The target is a DUF2283 domain-containing protein from Thermoprotei.

Target sequence: MPDPAREYLIGNLDRVRLDYDRATDTLHISFGEPPEEVDEAILTEEDIGYRIKDGRIVSITIYNLLKRLGLEV

Starting nanobody, numbered sequentially along the chain: QVQLQESGGGLVQPGGSLRLSCAASGRTFNRNAYSWFRQAPGKEREFVAVAVKSDGEKFYADSVQGRFTVSRDDAKNTVYLQMNSLKPEDTAVYYCAISKGVSRRGNYDYWGQGTQVTVSS

In silico complex, binder last:
């Protein structure tokens, strides 16, 4: 049977921060104040990281952003 | 060039713990992803955990979430894997891997020789 869809709420949509690190080609997306610890930290096969606290996504990290888009020069 | 040497494997009973180490030598200053993979007999190599140097983030495979902890000691140029609540399904050769980029699929530049972990009664 397929896994049921995971349902996570996004943390604080009023405080979204985007931080691109050119040296590592990594986009960090943060939702509110970052917690010191999380319940889950999952890396997908597409190299996207999710950090989850109390059923809420608190950050998303997209590794190899420009590389995956074919835009790195 | 980077050389990687794993250690700390062995035989342990179910429910037990082991701490793996991976000492890195050579030119590591631009390596950002410090990862563990494992391969059981007859299976493909699979992702276990990664520690990312630049942002301090750590990620885990679903099967080890909550039981394994990856960490780095920059002064010793060493990455660790603390394995708790071990199960027979964790039996595998564990490999350390280092690269500039994070890759769950294992596209890594440098690999260690592996250390055997056996979880059995």
């Amino acid at each position: 049977m397929p896994d049921p869809a995971r349902e996570y709420l996004i943390g604080n949509l009023d405080r979204v921060r985007l931080d691109y690190d050119r040296a590592t080609d990594t986009l960090h997306i943060s939702f509110g104040e970052p917690p010191e610890e999380v319940d889950e930290a999952i890396l997908t096969e597409e190299d996207i990281g999710y950090r989850i606290k109390d059923g809420r996504i608190v950050s998303i990290t997209i590794y190899n952003l420009l590389k995956r888009l074919g835009l790195e020069v | 060039q980077v050389q990687l040497q794993e250690s700390g494997g062995g035989l342990v009973q179910p429910g037990g713990s082991l701490r793996l180490s991976c000492a890195a030598s050579g030119r590591t200053f631009n390596r950002n992803a410090y990862s563990w993979f494992r391969q059981a007999p007859g299976k493909e190599r699979e992702f276990v955990a990664v520690a990312v140097k630049s942002d301090g983030e750590k990620f885990y495979a679903d099967s080890v979430q909550g039981r394994f902890t990856v960490s780095r000691d920059d002064a010793k140029n060493t990455v660790y894997l603390q394995m708790n609540s071990l199960k027979p399904e964790d039996t595998a050769v564990y490999y350390c891997a280092i690269s500039k980029g994070v890759s769950r699929r294992g596209n890594y530049d440098y690999w260690g020789q592996g250390t055997q972990v056996t979880v059995s009664s």

Every structure and outcome described here is a computational prediction, not a measurement.

## Round 1: CDR2 and CDR3

Ser54Tyr/Phe59Leu/Arg105Trp scores far below the starting design, which remains the current lead. The binder's Phe59 originally lies against the target's Ala41, Ile42, Leu43, Gly49 and Tyr63, while Ser54 and Arg105 only graze the target. The variant has no reliable modelled pose. Leucine may cover this largely nonpolar patch less well than a flat ring, but the two bulky additions could also be responsible.

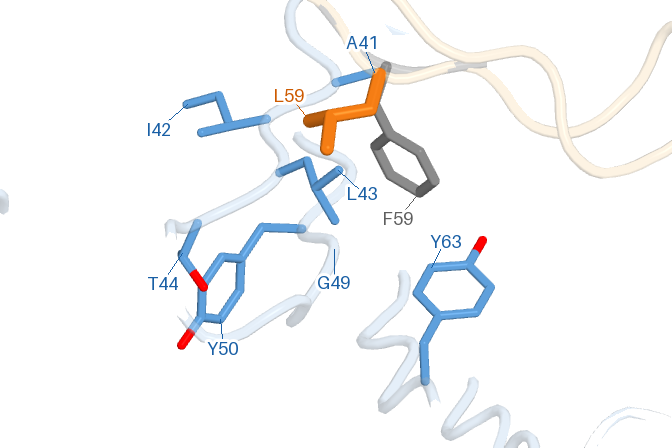
Phe59Leu laid onto the earlier pose near target Ala41, Leu43 and Tyr63, with the old side chain gray, the new one orange and target residues blue. These views use one predicted model apiece and draw its polar contacts as dashes; some don't hold up in repeat predictions, and the text doesn't count them.

## Round 2: CDR2

Ser54His/Phe59Ile brings a large predicted loss. Again, no dependable pose emerges. Isoleucine keeps binder position 59 hydrophobic but branches close to the backbone, so it may fit the patch poorly. The effect of histidine, replacing a serine that brushed target Thr24, cannot be separated out.

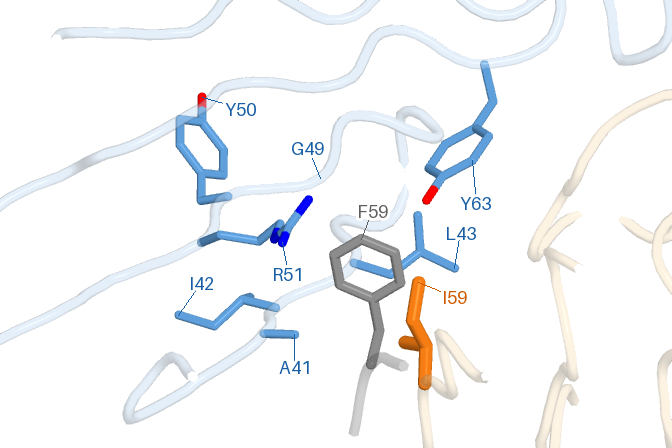
Phe59Ile among target Ala41, Ile42, Leu43 and Tyr63.

## Round 3: CDR3

Val102Tyr/Ser103Asn ranks far worse than the current lead. The binder's Val102 rests on target Leu43 and Tyr63 and hydrogen-bonds through its backbone to Asn64, while Ser103 skims target Asp47. A tyrosine might be hard to accommodate here, but the variant cannot be placed with confidence, so this is conjecture.

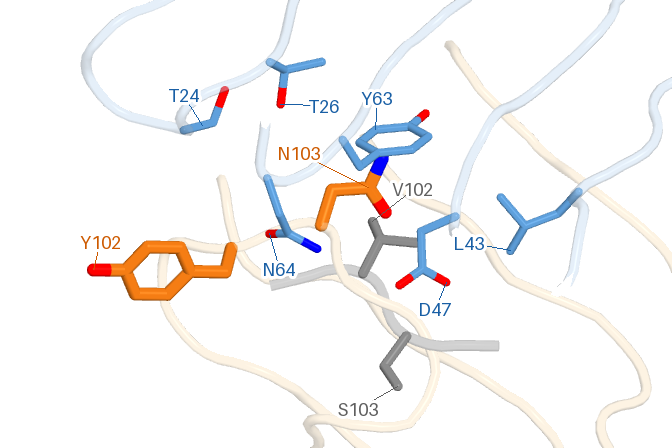
Val102Tyr/Ser103Asn laid onto the earlier pose beside target Leu43, Asp47, Tyr63 and Asn64.

## Round 4: CDR2 and CDR3

Phe59Leu/Arg104His is computed to be strongly unfavorable. In the current lead, the binder's Arg104 runs along target Leu43, Thr44 and Glu45, hydrogen-bonding to the Leu43 backbone and, through its own backbone, to Asp47. Both substitutions alter residues that touch target Leu43, and with no trustworthy pose, neither can be singled out.

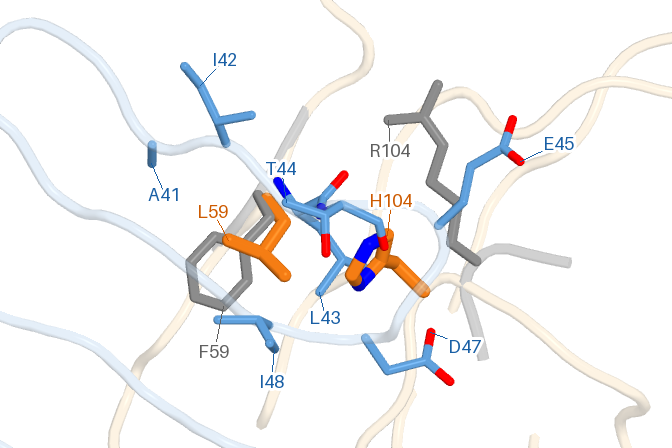
Phe59Leu/Arg104His laid onto the earlier pose along target Ala41 to Glu45 and Asp47.

## Round 5: Positions 59 and 102

With Phe59Ile/Val102Asn, predicted affinity is much lower, and the pose is again uncertain. Both original binder residues present nonpolar surfaces to target Leu43 and Tyr63. Reshaping one and making the other polar plausibly weakens that shared packing.

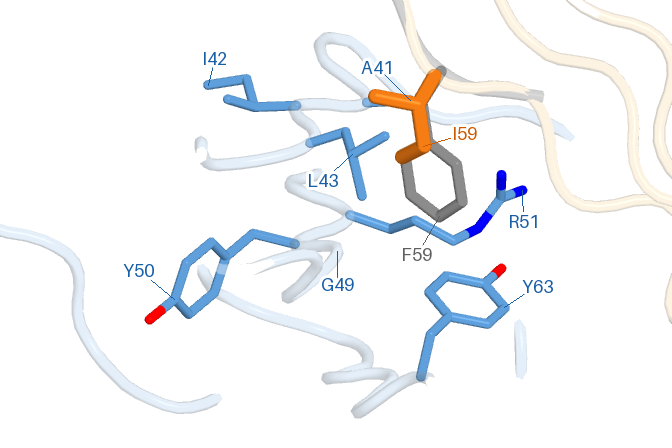
Phe59Ile laid onto the earlier pose near target Leu43, Gly49 and Tyr63.

## Round 6: CDR3

Lys100Glu/Gly101His/Arg105Asn scores above the starting design and becomes the current lead. Direct contacts explain little of this. Binder position 100 has no stable contact before or after, His101 grazes target Lys67 as well as the Asn64 that glycine brushed, and Asn105 gives up a faint touch on target Glu45. The loop becomes less positive and, without its glycine, probably less flexible, which may favor its bound shape.

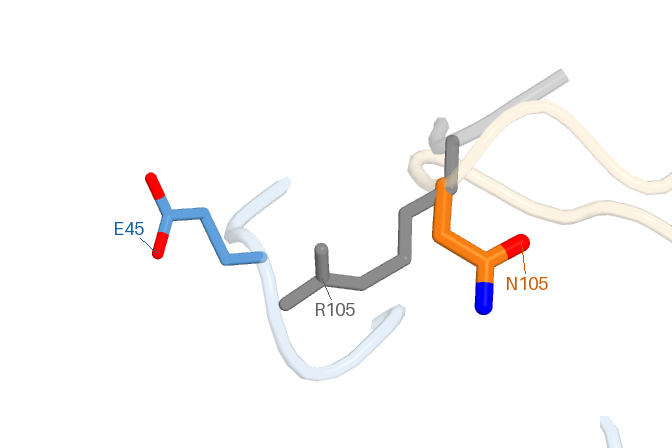
Arg105Asn near target Glu45.

## Round 7: CDR2 and CDR3

Glu57Asp/Ser103Thr/Arg104Leu ranks worse than the current lead. The binder's Asp57 keeps glutamate's salt bridge to target Arg51 but, being shorter, no longer packs against it. Thr103 gains a hydrogen bond to target Asp47, while Leu104 retains arginine's packing without its bond to the Leu43 backbone.

Elsewhere, binder Asp55, Tyr60 and Gln65 lose contacts with target Tyr63, Leu43 and Ile42, respectively. These scattered losses may outweigh the one new bond.

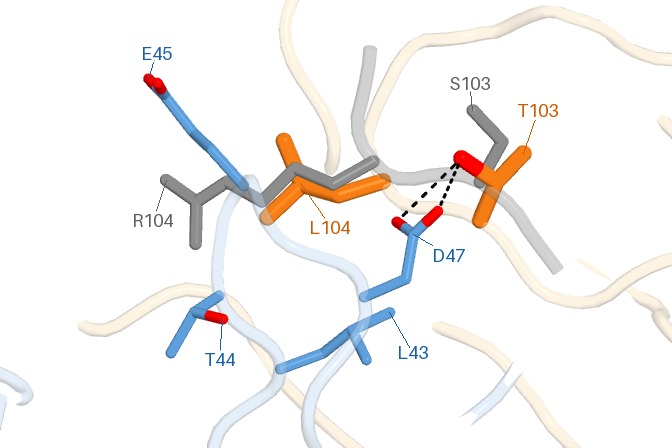
Arg104Leu/Ser103Thr beside target Leu43, Thr44, Glu45 and Asp47.

## Round 8: Positions 100 and 101

Glu100Lys/His101Gly produces a large predicted loss. This restores two starting residues while keeping Asn105, so the Glu100 and His101 pair evidently matters in the current lead, though their shares are unknown. Locally, only a faint touch on target Lys67 disappears. Farther away, binder Tyr60 loses its backbone bond to target Leu43 and Gln65 leaves target Ile42, suggesting an indirect effect on how the nanobody sits.

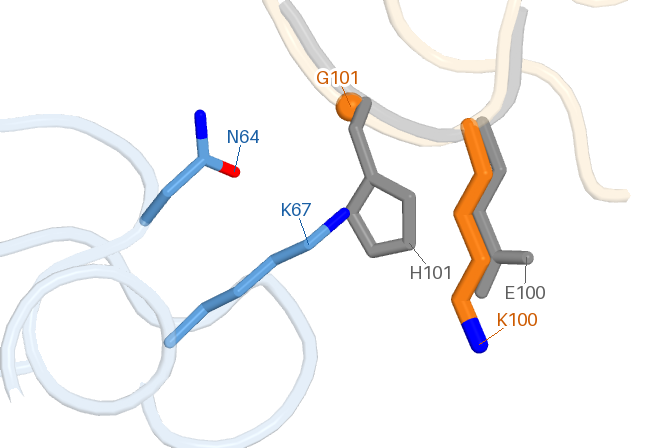
His101Gly/Glu100Lys near target Asn64 and Lys67.

## Round 9: Positions 59 and 105

Phe59Leu/Asn105Gly scores far below the current lead. There, the binder's Phe59 also reaches target Arg51, a contact that leucine loses while keeping the others. The pose shifts, breaking the bond from binder Asp55 to target Tyr63 and the salt bridge from binder Glu57 to target Arg51. The ring may help position these neighbors, although Gly105, which makes no lasting target contact, could also loosen CDR3.

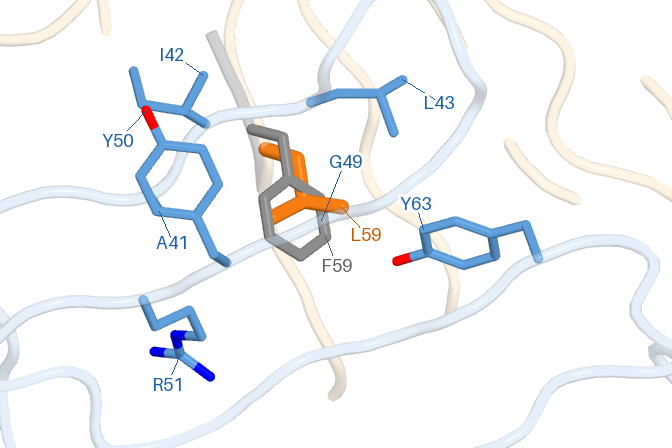
Phe59Leu among target Leu43, Gly49, Arg51 and Tyr63.

## Round 10: CDR1 and CDR3

Asn32Arg/Val102Ile/Ser103Gln is computed to be highly unfavorable. The binder's Ile102 preserves valine's packing on target Tyr63 and its backbone bond to Asn64. Arg32 loses a marginal contact with target Thr24, and Gln103 merely brushes target Asp47, Asn64 and Lys67. Such small contact changes do not explain the drop.

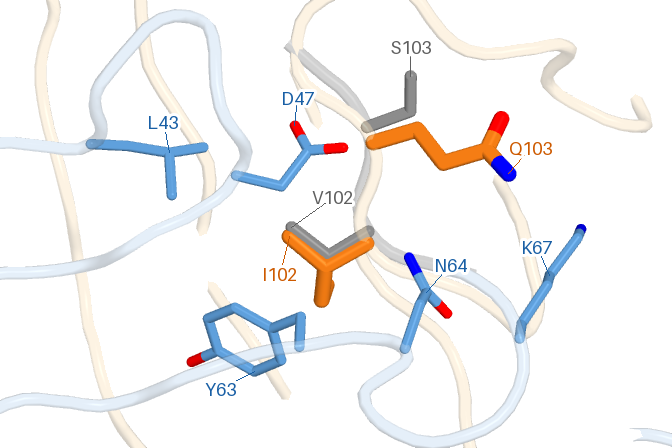
Val102Ile/Ser103Gln near target Asp47, Tyr63, Asn64 and Lys67.

## Round 11: Positions 32 and 102

Predicted affinity falls sharply with Asn32Ser/Val102Tyr. The binder's Tyr102 keeps valine's contacts and adds packing on target Leu43, while binder Ser103 and Arg104 gain hydrogen bonds to target Asp47 and the Thr44 backbone. Ser32 loses only the light touch on target Thr24. The contacts do not account for the result, a reminder that a busier interface need not rank better.

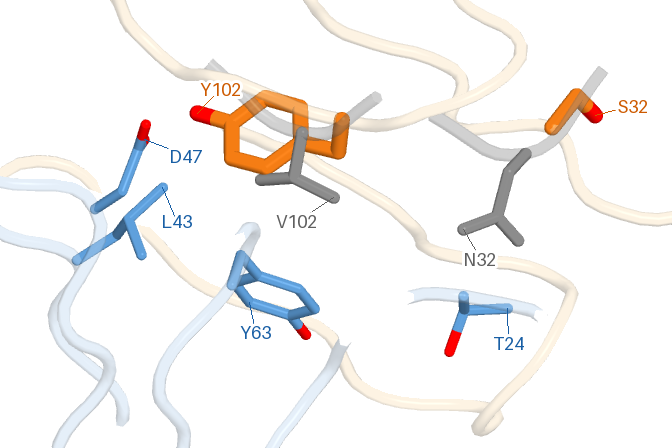
Val102Tyr/Asn32Ser with target Thr24, Leu43, Asp47 and Tyr63.

## Round 12: CDR2

Val50Ala/Ser54Arg/Phe59Tyr ranks much worse than the current lead. The binder's Arg54 gains a salt bridge to target Asp21, and Tyr59 hydrogen-bonds to target Tyr63 but no longer touches Arg51. Ala50 loses a slight contact with target Leu43.

Binder Tyr60 also loses both backbone bonds to target Ala41 and Leu43, and Gln65 comes away from target Glu40. The new side-chain bonds seem a poor exchange for this pairing with the target's strand.

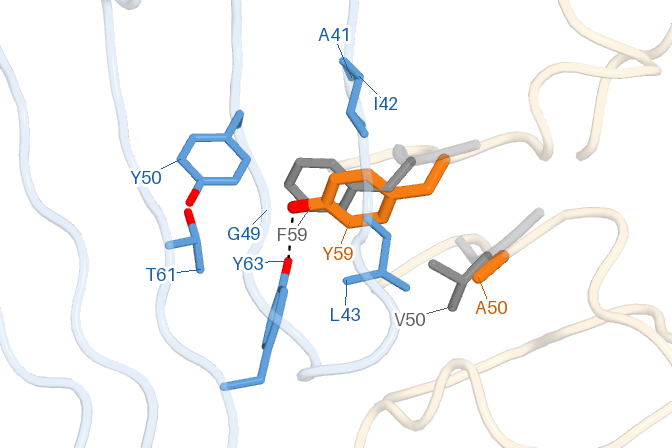
Phe59Tyr/Val50Ala near target Ala41, Leu43 and Tyr63.

## Round 13: Positions 57 and 59

Glu57Thr/Phe59His gives a steep predicted loss. Short, neutral threonine cannot keep the binder's salt bridge to target Arg51, and His59 loses contact with that arginine too. His59 hydrogen-bonds to target Tyr63, while binder Asp55 switches its bond from Tyr63 to target His28. Binder Tyr60 and Gln65 gain packing on target Ala41, but apparently too little to offset losing Arg51 and placing a polar ring on a nonpolar patch.

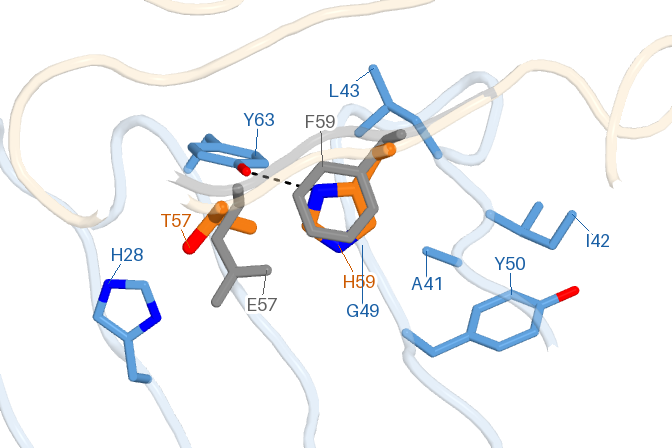
Phe59His/Glu57Thr with target His28, Ala41, Leu43 and Tyr63.

## Round 14: All three CDRs

Asn32Thr/Val52Leu/Ser103Tyr scores well below the current lead, a large predicted loss. The binder's Tyr103 gains packing on target Asn64 and a hydrogen bond to Lys67, while Thr32 leaves target Thr24. Leu52, though larger than valine, has less contact with target Tyr63. Binder Asp55 loses target His28 and Tyr63, and Glu57 loses its salt bridge to target Arg51, suggesting that CDR2 no longer sits properly.

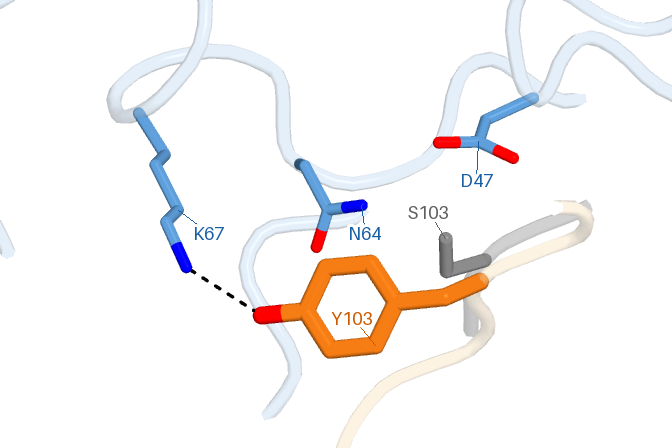
Ser103Tyr near target Asp47, Asn64 and Lys67.

## Round 15: Positions 58 and 104

Lys58Leu/Arg104Ala ranks better and takes over as the current lead. The binder's Leu58 grazes target Ala41, just as lysine did. Ala104 gives up contact with target Thr44 and the bond to the Leu43 backbone, yet still packs on Leu43 and Glu45 and keeps its own backbone bond to Asp47.

Arginine's long side chain therefore appears dispensable, so its lost bond is unlikely to explain round 7 alone. Removing two flexible, positive side chains may help, but neither substitution can be credited separately.

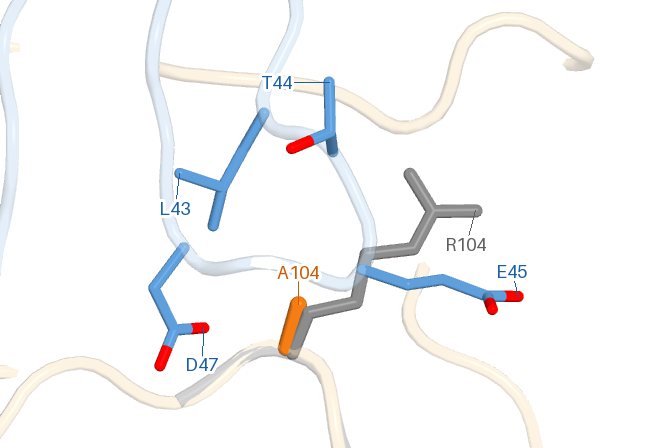
Arg104Ala beside target Leu43, Thr44, Glu45 and Asp47.

## Round 16: CDR2

Val50Trp/Ser54Gln/Leu58Met is computed to be very unfavorable. The replaced binder residues only skim target Leu43, Thr24 and Ala41, respectively, and the variant yields no reliable pose. Tryptophan could crowd the packing around target Leu43, but its effect is not isolated.

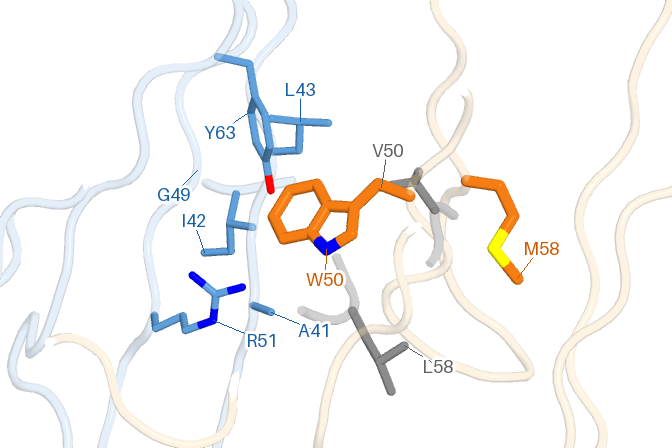
Val50Trp/Leu58Met near target Ala41, Leu43 and Tyr63.

## What the predictions favor

The best design comes from round 15 and carries Lys58Leu/Lys100Glu/Gly101His/Arg104Ala/Arg105Asn. It ranks far better than the start and has a confidently predicted interface.

Final sequence: QVQLQESGGGLVQPGGSLRLSCAASGRTFNRNAYSWFRQAPGKEREFVAVAVKSDGELFYADSVQGRFTVSRDDAKNTVYLQMNSLKPEDTAVYYCAISEHVSANGNYDYWGQGTQVTVSS

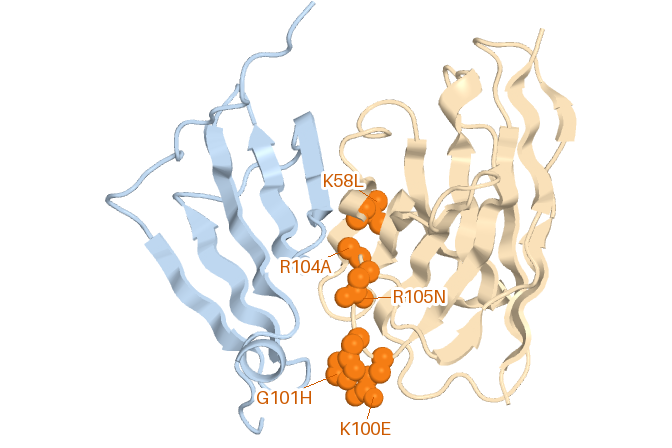
The final complex, with the target pale blue, the binder pale orange and side chains that differ from the start as orange spheres.

The predictions favor nonpolar cover for target Leu43 and Tyr63. Binder Phe59 spans both, supported by Phe47 on Leu43 and the compact Val52 and Val102 on Tyr63. Every variant replacing Phe59 or Val102 ranks far worse, though always alongside other substitutions.

Around this core, the target suits acidic binder residues: Asp55 at His28 and Tyr63, Glu57 at Arg51, and Asp62 at Arg6, despite the like charge of nearby target Glu40. The nanobody framework also holds the target's strand, with Tyr60 pairing backbone to backbone with Ala41 and Leu43, and Gln65 bonding to the backbone of Asp39 and Ala41.

In CDR3, binder positions 102 and 104 bond through their backbones to target Asn64 and Asp47, and alanine suffices at 104. The Glu100 and His101 pair is favored despite little direct contact. The predictions argue against swapping the Phe59 ring for an aliphatic or more polar side chain, and against gaining peripheral bonds at the expense of the strand pairing or the CDR2 contacts with target Arg51 and Tyr63.